User: A phenylalanine sits where a helix gives way to a glycine-rich loop in this target, a fibrinogen C-terminal domain-containing protein from Elasmobranchii. The binder is a nanobody, numbered sequentially rather than by an antibody scheme.

Target: MATKMGCVLTAIILLAMGAANCDEEIANLHMLPAEERTTRSIRVRPPSGYPKDCSAVRGRSGLHVIKPNGSPPLVVYCQLSRFGGGWTTIQKNIRRTKITWKESWTAYKFGFGNILQDHWLGNEYIFKIISQGNYKVMFLICDSRGRERVAYYDSFAIGNERSGYQLSLGRYSGNAGNALIGTVKSGVHDNMKFSTFDRDQDLSRSNCAQSCKGGFWYNSCYKVNLNSKSIFWYGLCNGNCMLSQILIKPNNVCRRV

Starting binder: QVQLVESGGGLVQAGGSLRLSCAASGFIDSIILAHWYRQAPGKEREWVAAIIPIVGSTHYADSVKGRFTISRDNAKNTVYLQMNSLKPEDTAVYYCNVPILRPGKDPSNYWGQGTQVTVSS

Computed backbone of the complex, before any changes:
């Protein structure tokens, strides 16, 4: 008997109260300048080569070229003005495009979507970036009431493709809740391999990626599901989070002039 | 809607040359980075070359440096891969990949259908 799990959306309409940070983040994405302004930094050829990630990028938040060690050059969104700056975006889901999220292993490996909007950077390139040092991660969630919530993990790594891009997380802090680790064994994402519909590496008897129509570090199946039309973060929003982003930054950016 | 179409593949003897094309319909001024990838039978897809057209910066995998040249025709919405001194191990389906970056457009980071390159010894 095949039973679909975990992706059913229960809509609860709540009146929004409190801070408008998610409204600003959504407005900033829609208020991004014309393509000319958003590509301005890309037009400049740096004299000493491209930076390895956004922590070495100067200028305004937006599109930048980085070249991680052993990687082709990448176009990424750099968050340079909020959260201390220097953050490289590896995932964004604003629910504004026709992206399907139910994509193949190859698509998740090399990335897909629109770098200014809904996208996955690519597991191979995420691996190349975090292999350069000791990285931390921020999960930025807009909850069902439009409030901005963050989960920080002070260590973030994934293994290579042979390891299944296995996730490794450090200590939690923030106000989104520690949903990626939690206390329920079947919902723990830490130490899980990445799964897609065509490469099932979860701990479920069923294919979580197939039934949840996404790609993620599934267990059996999840407490967090961000690569879906129904964005889920346990304790915040049960399939009705308004947006998510995943950003990474090296821990030892320690340069003073 | 933006589409990527690769062409120019074929059968060629070792030491020969081919020129691949990647046409990106529906946008000319929004190509800010283009890649070529290849996938040999039974192998994983691998990166070959990249260009940043505005500044003309080019990058290559070690296995193709000195033999392959990526370029862009400024008058056309097309990226090229000139492949010289071809070897049997260059046999693969070749794909272009363009991260397309337009506000408010549908996602367009697609792989085209690819073009077959076969190098006989």
């Amino acid at each position: 008997m095949a039973t679909k799990m975990g992706c059913v959306l229960t809509a609860i309409i709540l009146l929004a109260m409190g801070a408008a940070n998610c409204d600003e983040e959504i407005a900033n994405l829609h208020m991004l300048p014309a393509e000319e302004r958003t590509t301005r930094s890309i037009r400049v050829r740096p004299p000493s080569g491209y930076p390895k990630d956004c922590s070495a990028v100067r200028g305004r938040s937006g599109l930048h070229v980085i070249k991680p060690n052993g990687s082709p050059p990448l176009v990424v969104y750099c968050q340079l003005s909020r959260f201390g700056g220097g953050w490289t975006t590896i995932q964004k889901n604003i629910r504004r495009t026709k992206i399907t999220w139910k994509e193949s292993w190859t698509a998740y490996k090399f990335g897909f979507g629109n770098i200014l909007q809904d996208h996955w950077l690519g597991n191979e390139y995420i691996f190349k970036i975090i292999s350069q040092g000791n990285y931390k991660v921020m999960f930025l969630i807009c909850d069902s009431r439009g409030r901005e919530r963050v989960a920080y993990y002070d260590s973030f790594a994934i293994g290579n493709e042979r390891s299944g891009y296995q996730l490794s997380l450090g200590r939690y802090s923030g106000n989104a809740g520690n949903a990626l680790i939690g206390t329920v064994k079947s919902g723990v994402h830490d130490n899980m391999k990445f799964s897609t519909f065509d490469r099932d590496q979860d701990l479920s008897r069923s294919n979580c990626a197939q039934s949840c129509k996404g790609g993620f570090w599934y267990n059996s199946c999840y407490k967090v599901n961000l690569n879906s039309k129904s964005i889920f973060w346990y304790g915040l929003c049960n399939g009705n989070c308004m947006l998510s982003q995943i950003l990474i930054k090296p821990n030892n950016v320690c340069r003073r002039v | 809607q933006v589409q990527l179409v690769e062409s120019g593949g074929g059968l060629v003897q070792a030491g020969g040359s081919l020129r691949l094309s990647c046409a990106a319909s529906g946008f000319i001024d929004s190509i800010i980075l283009a890649h070529w990838y290849r996938q040999a039978p039974g192998k994983e897809r691998e990166w070959v070359a990249a260009i940043i057209p505005i500044v003309g910066s080019t990058h290559y995998a070690d296995s193709v440096k000195g033999r392959f040249t990526i370029s862009r025709d400024n008058a056309k919405n097309t990226v090229y891969l000139q492949m010289n001194s071809l070897k049997p191990e260059d046999t693969a389906v070749y794909y272009c990949n363009v991260p397309i970056l337009r506000p408010g457009k549908d996602p367009s980071n697609y792989w085209g259908q690819g073009t077959q390159v076969t190098v006989s010894s």

What are the answers based on?

Expert: Every structure and outcome is computed, with nothing measured at the bench. Each mutation is made on the best design so far and compared with it. The starting binder has no reliable pose, so its contacts are unknown.

User: Explain briefly how N109Y, in the binder's CDR3, changes binding.

Expert: It erodes predicted binding. The pose stays uncertain, so no contact explains why.

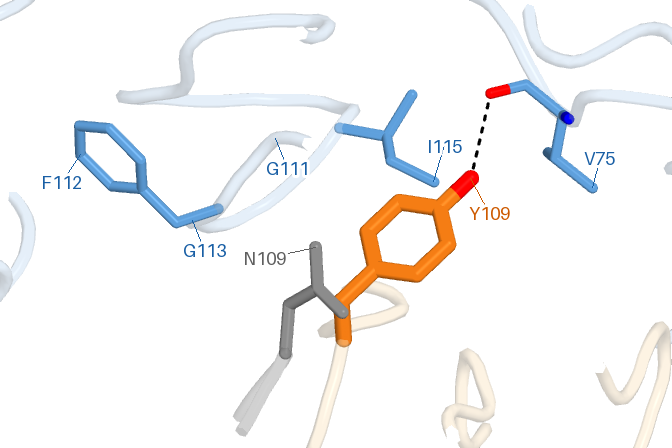
N109Y near target V75, F112 and I115, with the old side chain gray, the new one orange and target residues blue. Throughout, dashed lines are the polar contacts of just the one model drawn; the discussion ignores those that don't recur across predictions.

User: Would L33V, in CDR1, make a stronger or weaker candidate?

Expert: Weaker, the prediction suggests. Valine shortens the side chain, but there is no dependable pose in which to judge its fit.

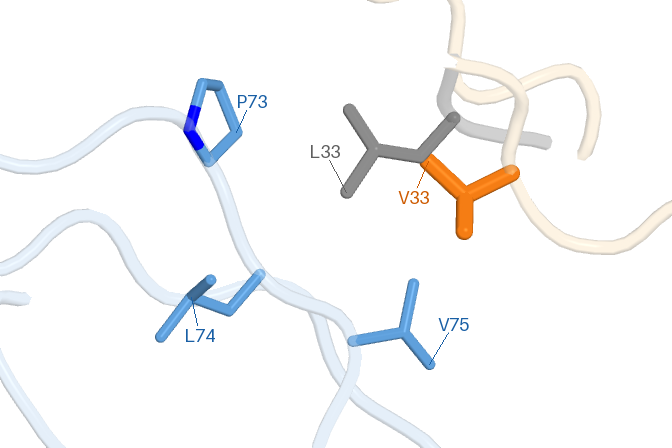
L33V with target P73, L74 and V75.

User: Does I52L, in CDR2, impair binding?

Expert: Yes, modelled binding is impaired. The mutation only moves a branch point, and the binder's placement remains unresolved.

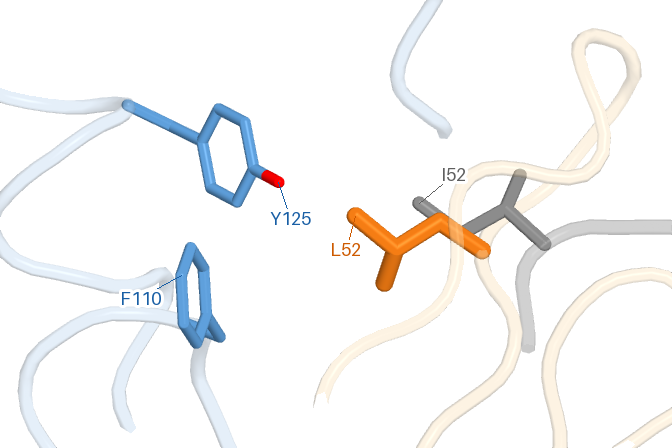
I52L with target F110 and Y125, the old binder laid onto the new pose.

User: How does L33W, back in CDR1, change binding?

Expert: It lowers predicted binding. As with valine, no trustworthy pose emerges, so neither a smaller nor a larger hydrophobic residue helps this design.

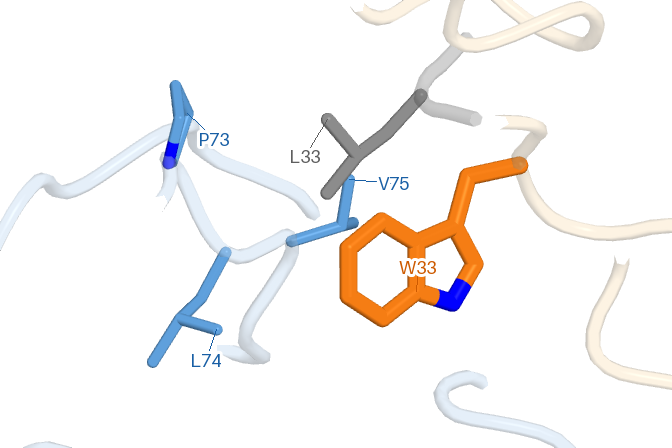
L33W beside target P73, L74 and V75.

User: Would V55Q, in CDR2, be stronger or weaker?

Expert: Weaker, by prediction. Glutamine is longer and polar, but with the pose unsettled the cause is unclear.

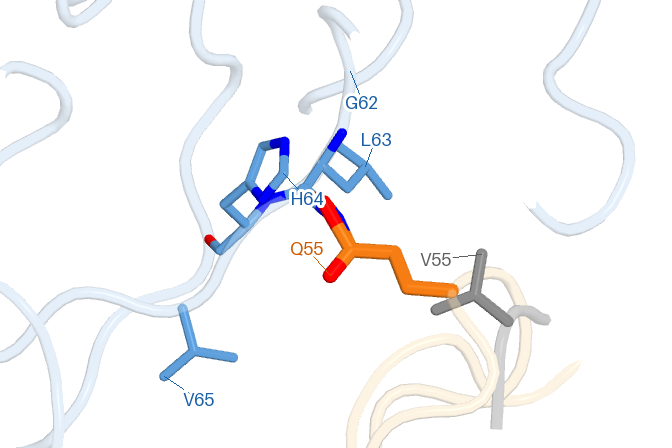
V55Q near target L63, H64 and V65, the old binder laid onto the new pose.

User: Does N109D, adding negative charge to CDR3, impair binding?

Expert: Yes, computed binding falls, again without a credible pose. The starting sequence remains the best design so far.

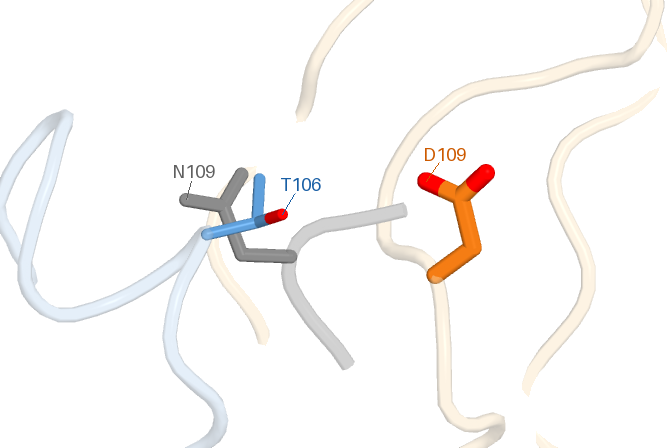
N109D with target T106, the old binder laid onto the new pose.

User: Explain what P99I, in CDR3, does to binding.

Expert: It boosts predicted binding greatly and is carried forward. A confident pose appears, with binder I99 against target V75 and I115. Isoleucine probably suits this hydrophobic pair, and removing proline may also free the loop's backbone.

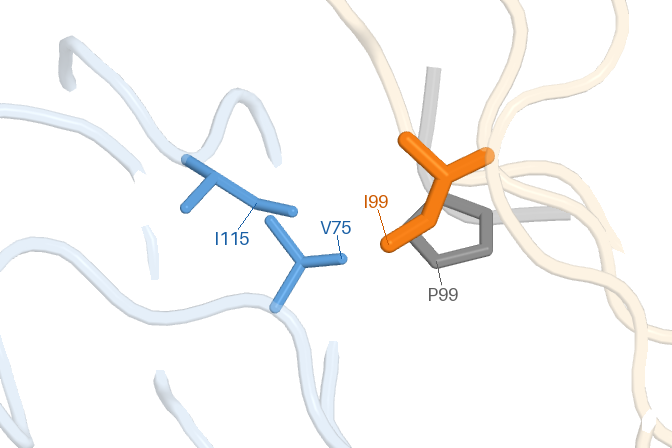
P99I with target V75 and I115.

User: Would I99F, replacing that isoleucine on target V75 and I115, be stronger or weaker?

Expert: Neither; it is modelled as about equivalent, and isoleucine stays. Phenylalanine reaches V75 but not I115. Binder H35 loses its hydrogen bond to the target P73 backbone, and binder I52 leaves target V65. The ring seems tolerated without adding anything.

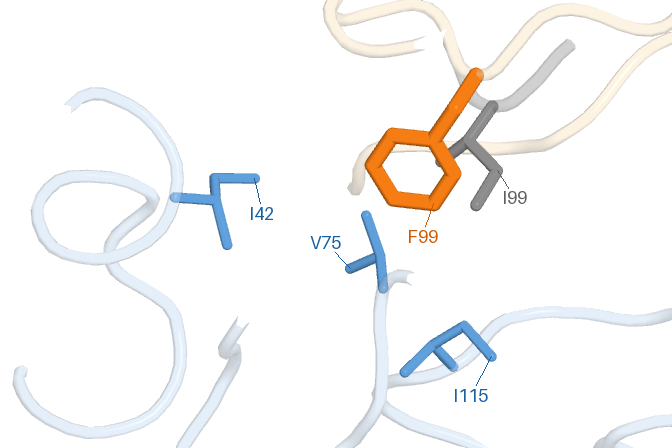
I99F among target I42, V75 and I115.

User: Binder S57, in CDR2, only grazes target R45 and Y50. Does S57T impair binding?

Expert: Yes, predicted binding is severely impaired, and the pose becomes unreliable. One extra methyl group may crowd the spot or disturb the loop's shape.

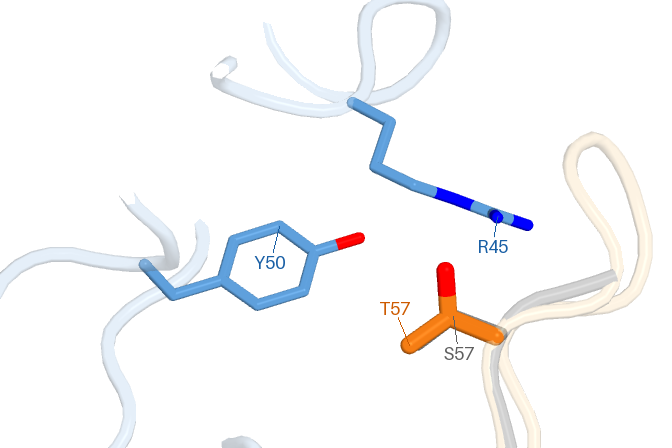
S57T with target R45 and Y50, the variant laid onto the earlier pose.

User: How does S57P, at that same light contact, change binding?

Expert: It erodes computed binding sharply. Proline rests on target R45, but binder V55 loses its backbone hydrogen bond to that arginine, and binder I52 comes off target V65. As with threonine, the loop may be unable to keep its shape.

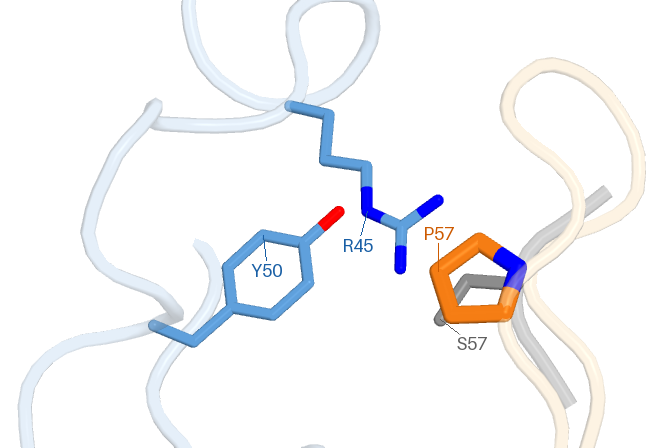
S57P beside target R45 and Y50.

User: Binder A50, in CDR2, lies against target P73. Would A50R be stronger or weaker?

Expert: Much weaker, the prediction says. The binder adopts a different pose, with the arginine hydrogen-bonded to the target F110 backbone. A long, charged side chain probably cannot fit where alanine meets P73.

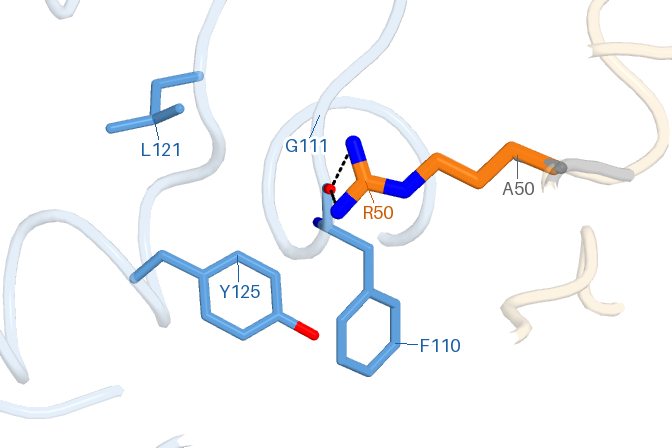
A50R with target F110, G111 and Y125, the old binder laid onto the new pose.

User: Binder D106, in CDR3, touches target N114 and L116 and hydrogen-bonds to Q117. Does D106L impair binding?

Expert: No, predicted binding is left about intact, and aspartate stays. Leucine packs against all three and target L32, giving up the Q117 hydrogen bond. Binder P107 gains a backbone hydrogen bond to target N114, while binder H35 loses its bond to target P73. The trades appear to cancel.

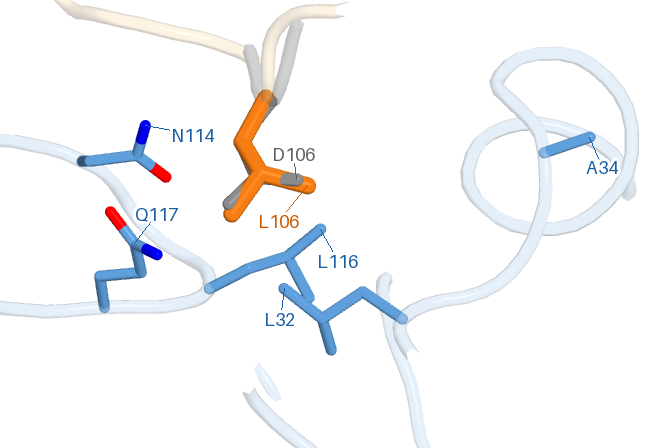
D106L with target L32, N114, L116 and Q117.

User: Explain the effect of S57L on the serine that brushes target R45 and Y50.

Expert: It cuts modelled binding heavily and leaves no reliable pose. Threonine, proline and leucine are all bulkier than serine, so this position probably needs to stay small.

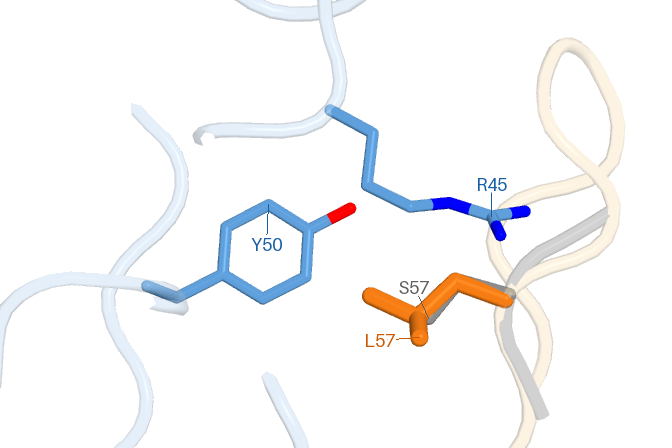
S57L with target R45 and Y50, the variant laid onto the earlier pose.

User: Binder S108, in CDR3, makes only faint contact with target G113 and N114. Would S108Y be stronger or weaker?

Expert: Stronger, by prediction, and it joins P99I in the best design so far. Tyrosine packs against both residues and the target's own I99. Glycine has no side chain, which likely lets a flat ring lie close to the loop.

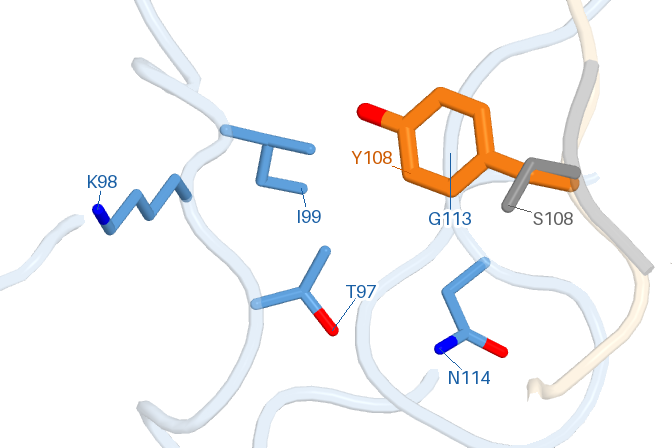
S108Y with target I99, G113 and N114.

User: Binder P107, next door, contacts target L63 and L116 and shares a backbone hydrogen bond with I115. Does P107A impair binding?

Expert: No, it improves predicted binding and is kept. Alanine gives up L63, retains L116 and the I115 bond, and adds a backbone hydrogen bond to target N114. Binder N109 also gains a bond to the target G111 backbone. Elsewhere, binder I99 leaves target V75, binder E44 stops packing on target E161, and binder R45 loses a backbone bond to target K109. A less rigid CDR3 may settle better along the target loop, outweighing those losses.

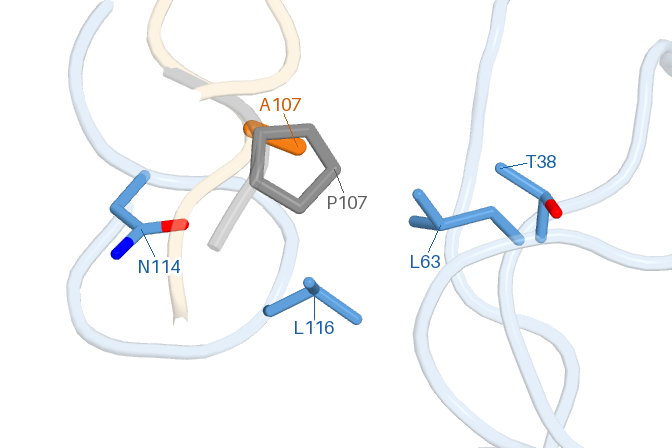
P107A with target L63, N114 and L116.

User: Binder L33 now rests on target P73, L74 and V75. How does L33Q change binding?

Expert: It leaves computed binding about as is, so leucine stays. Glutamine hydrogen-bonds to the V75 backbone instead. Binder R45, S57 and K105 gain hydrogen bonds to target K109, Y50 and Q117 respectively, while binder A50, I52 and V55 lose packing on target P73, Y50 and R43. Polar gains seem to offset the lost packing.

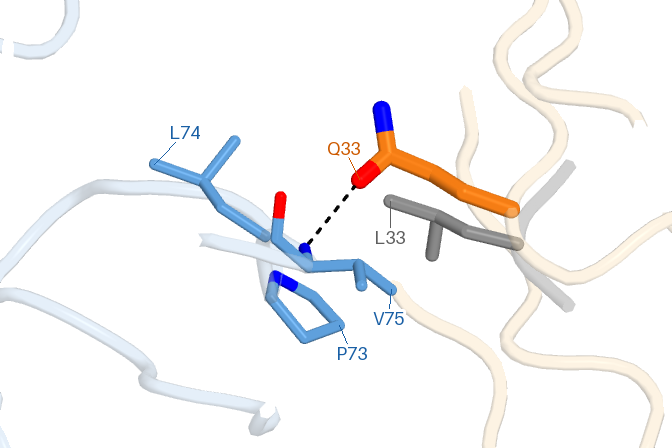
L33Q against target P73, L74 and V75.

User: Binder N109 touches target F112, hydrogen-bonds to the G111 backbone and pairs backbones with G113. Would N109K be stronger or weaker?

Expert: Neither; the prediction is about level, and asparagine stays. Lysine keeps the G113 pairing and bonds to the target F110 backbone in place of the G111 and F112 contacts. Binder I99 regains target V75, while binder D106 loses packing on target N114. Either side chain can donate a hydrogen bond, which may be what this stretch of backbone needs.

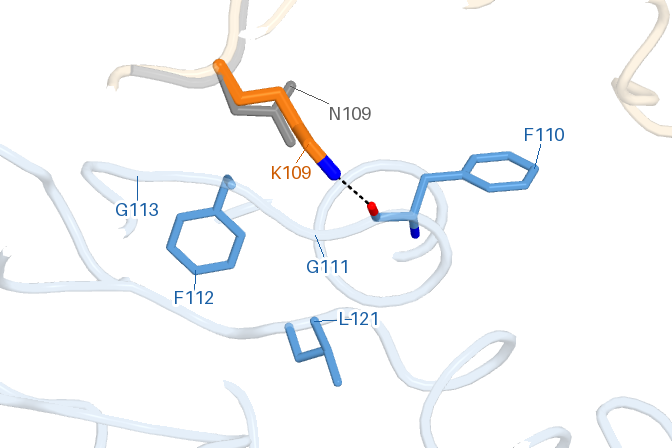
N109K with target F110, G111, F112 and G113.

User: Which design comes out best overall?

Expert: The one carrying P99I, P107A and S108Y, all in CDR3. It has a confident modelled interface and is predicted to bind far better than the start.

Final binder: QVQLVESGGGLVQAGGSLRLSCAASGFIDSIILAHWYRQAPGKEREWVAAIIPIVGSTHYADSVKGRFTISRDNAKNTVYLQMNSLKPEDTAVYYCNVIILRPGKDAYNYWGQGTQVTVSS

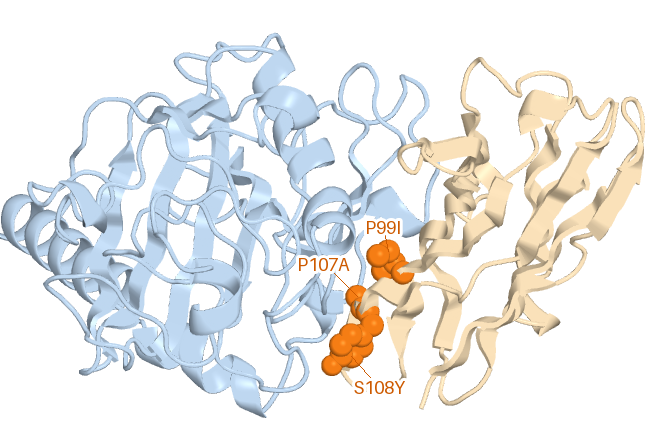
The final complex, with the target pale blue, the binder pale orange and the mutated side chains as orange spheres.

User: What does this target want from a binder?

Expert: The predictions favor a CDR3 that runs along the target loop from G111 to L116, with binder positions 107 and 109 pairing backbones with target I115 and G113. They favor a hydrophobic residue at binder 99, alanine over proline at 107, tyrosine at 108, and asparagine or lysine at 109.

Target F110, the phenylalanine at the helix end, is covered by binder framework residues Y37, R45 and W111. The target stretch from P72 to V75 meets binder L33, H35, W47, A50, I52 and H59, while binder V55 and G56 make backbone hydrogen bonds to target R45. In the docked designs, binder positions 33 and 106 accept either polar or hydrophobic residues among those tried.

The predictions argue most strongly against proline at binder 99, arginine at 50, and bulkier replacements for serine at 57, even though that serine hardly meets the target.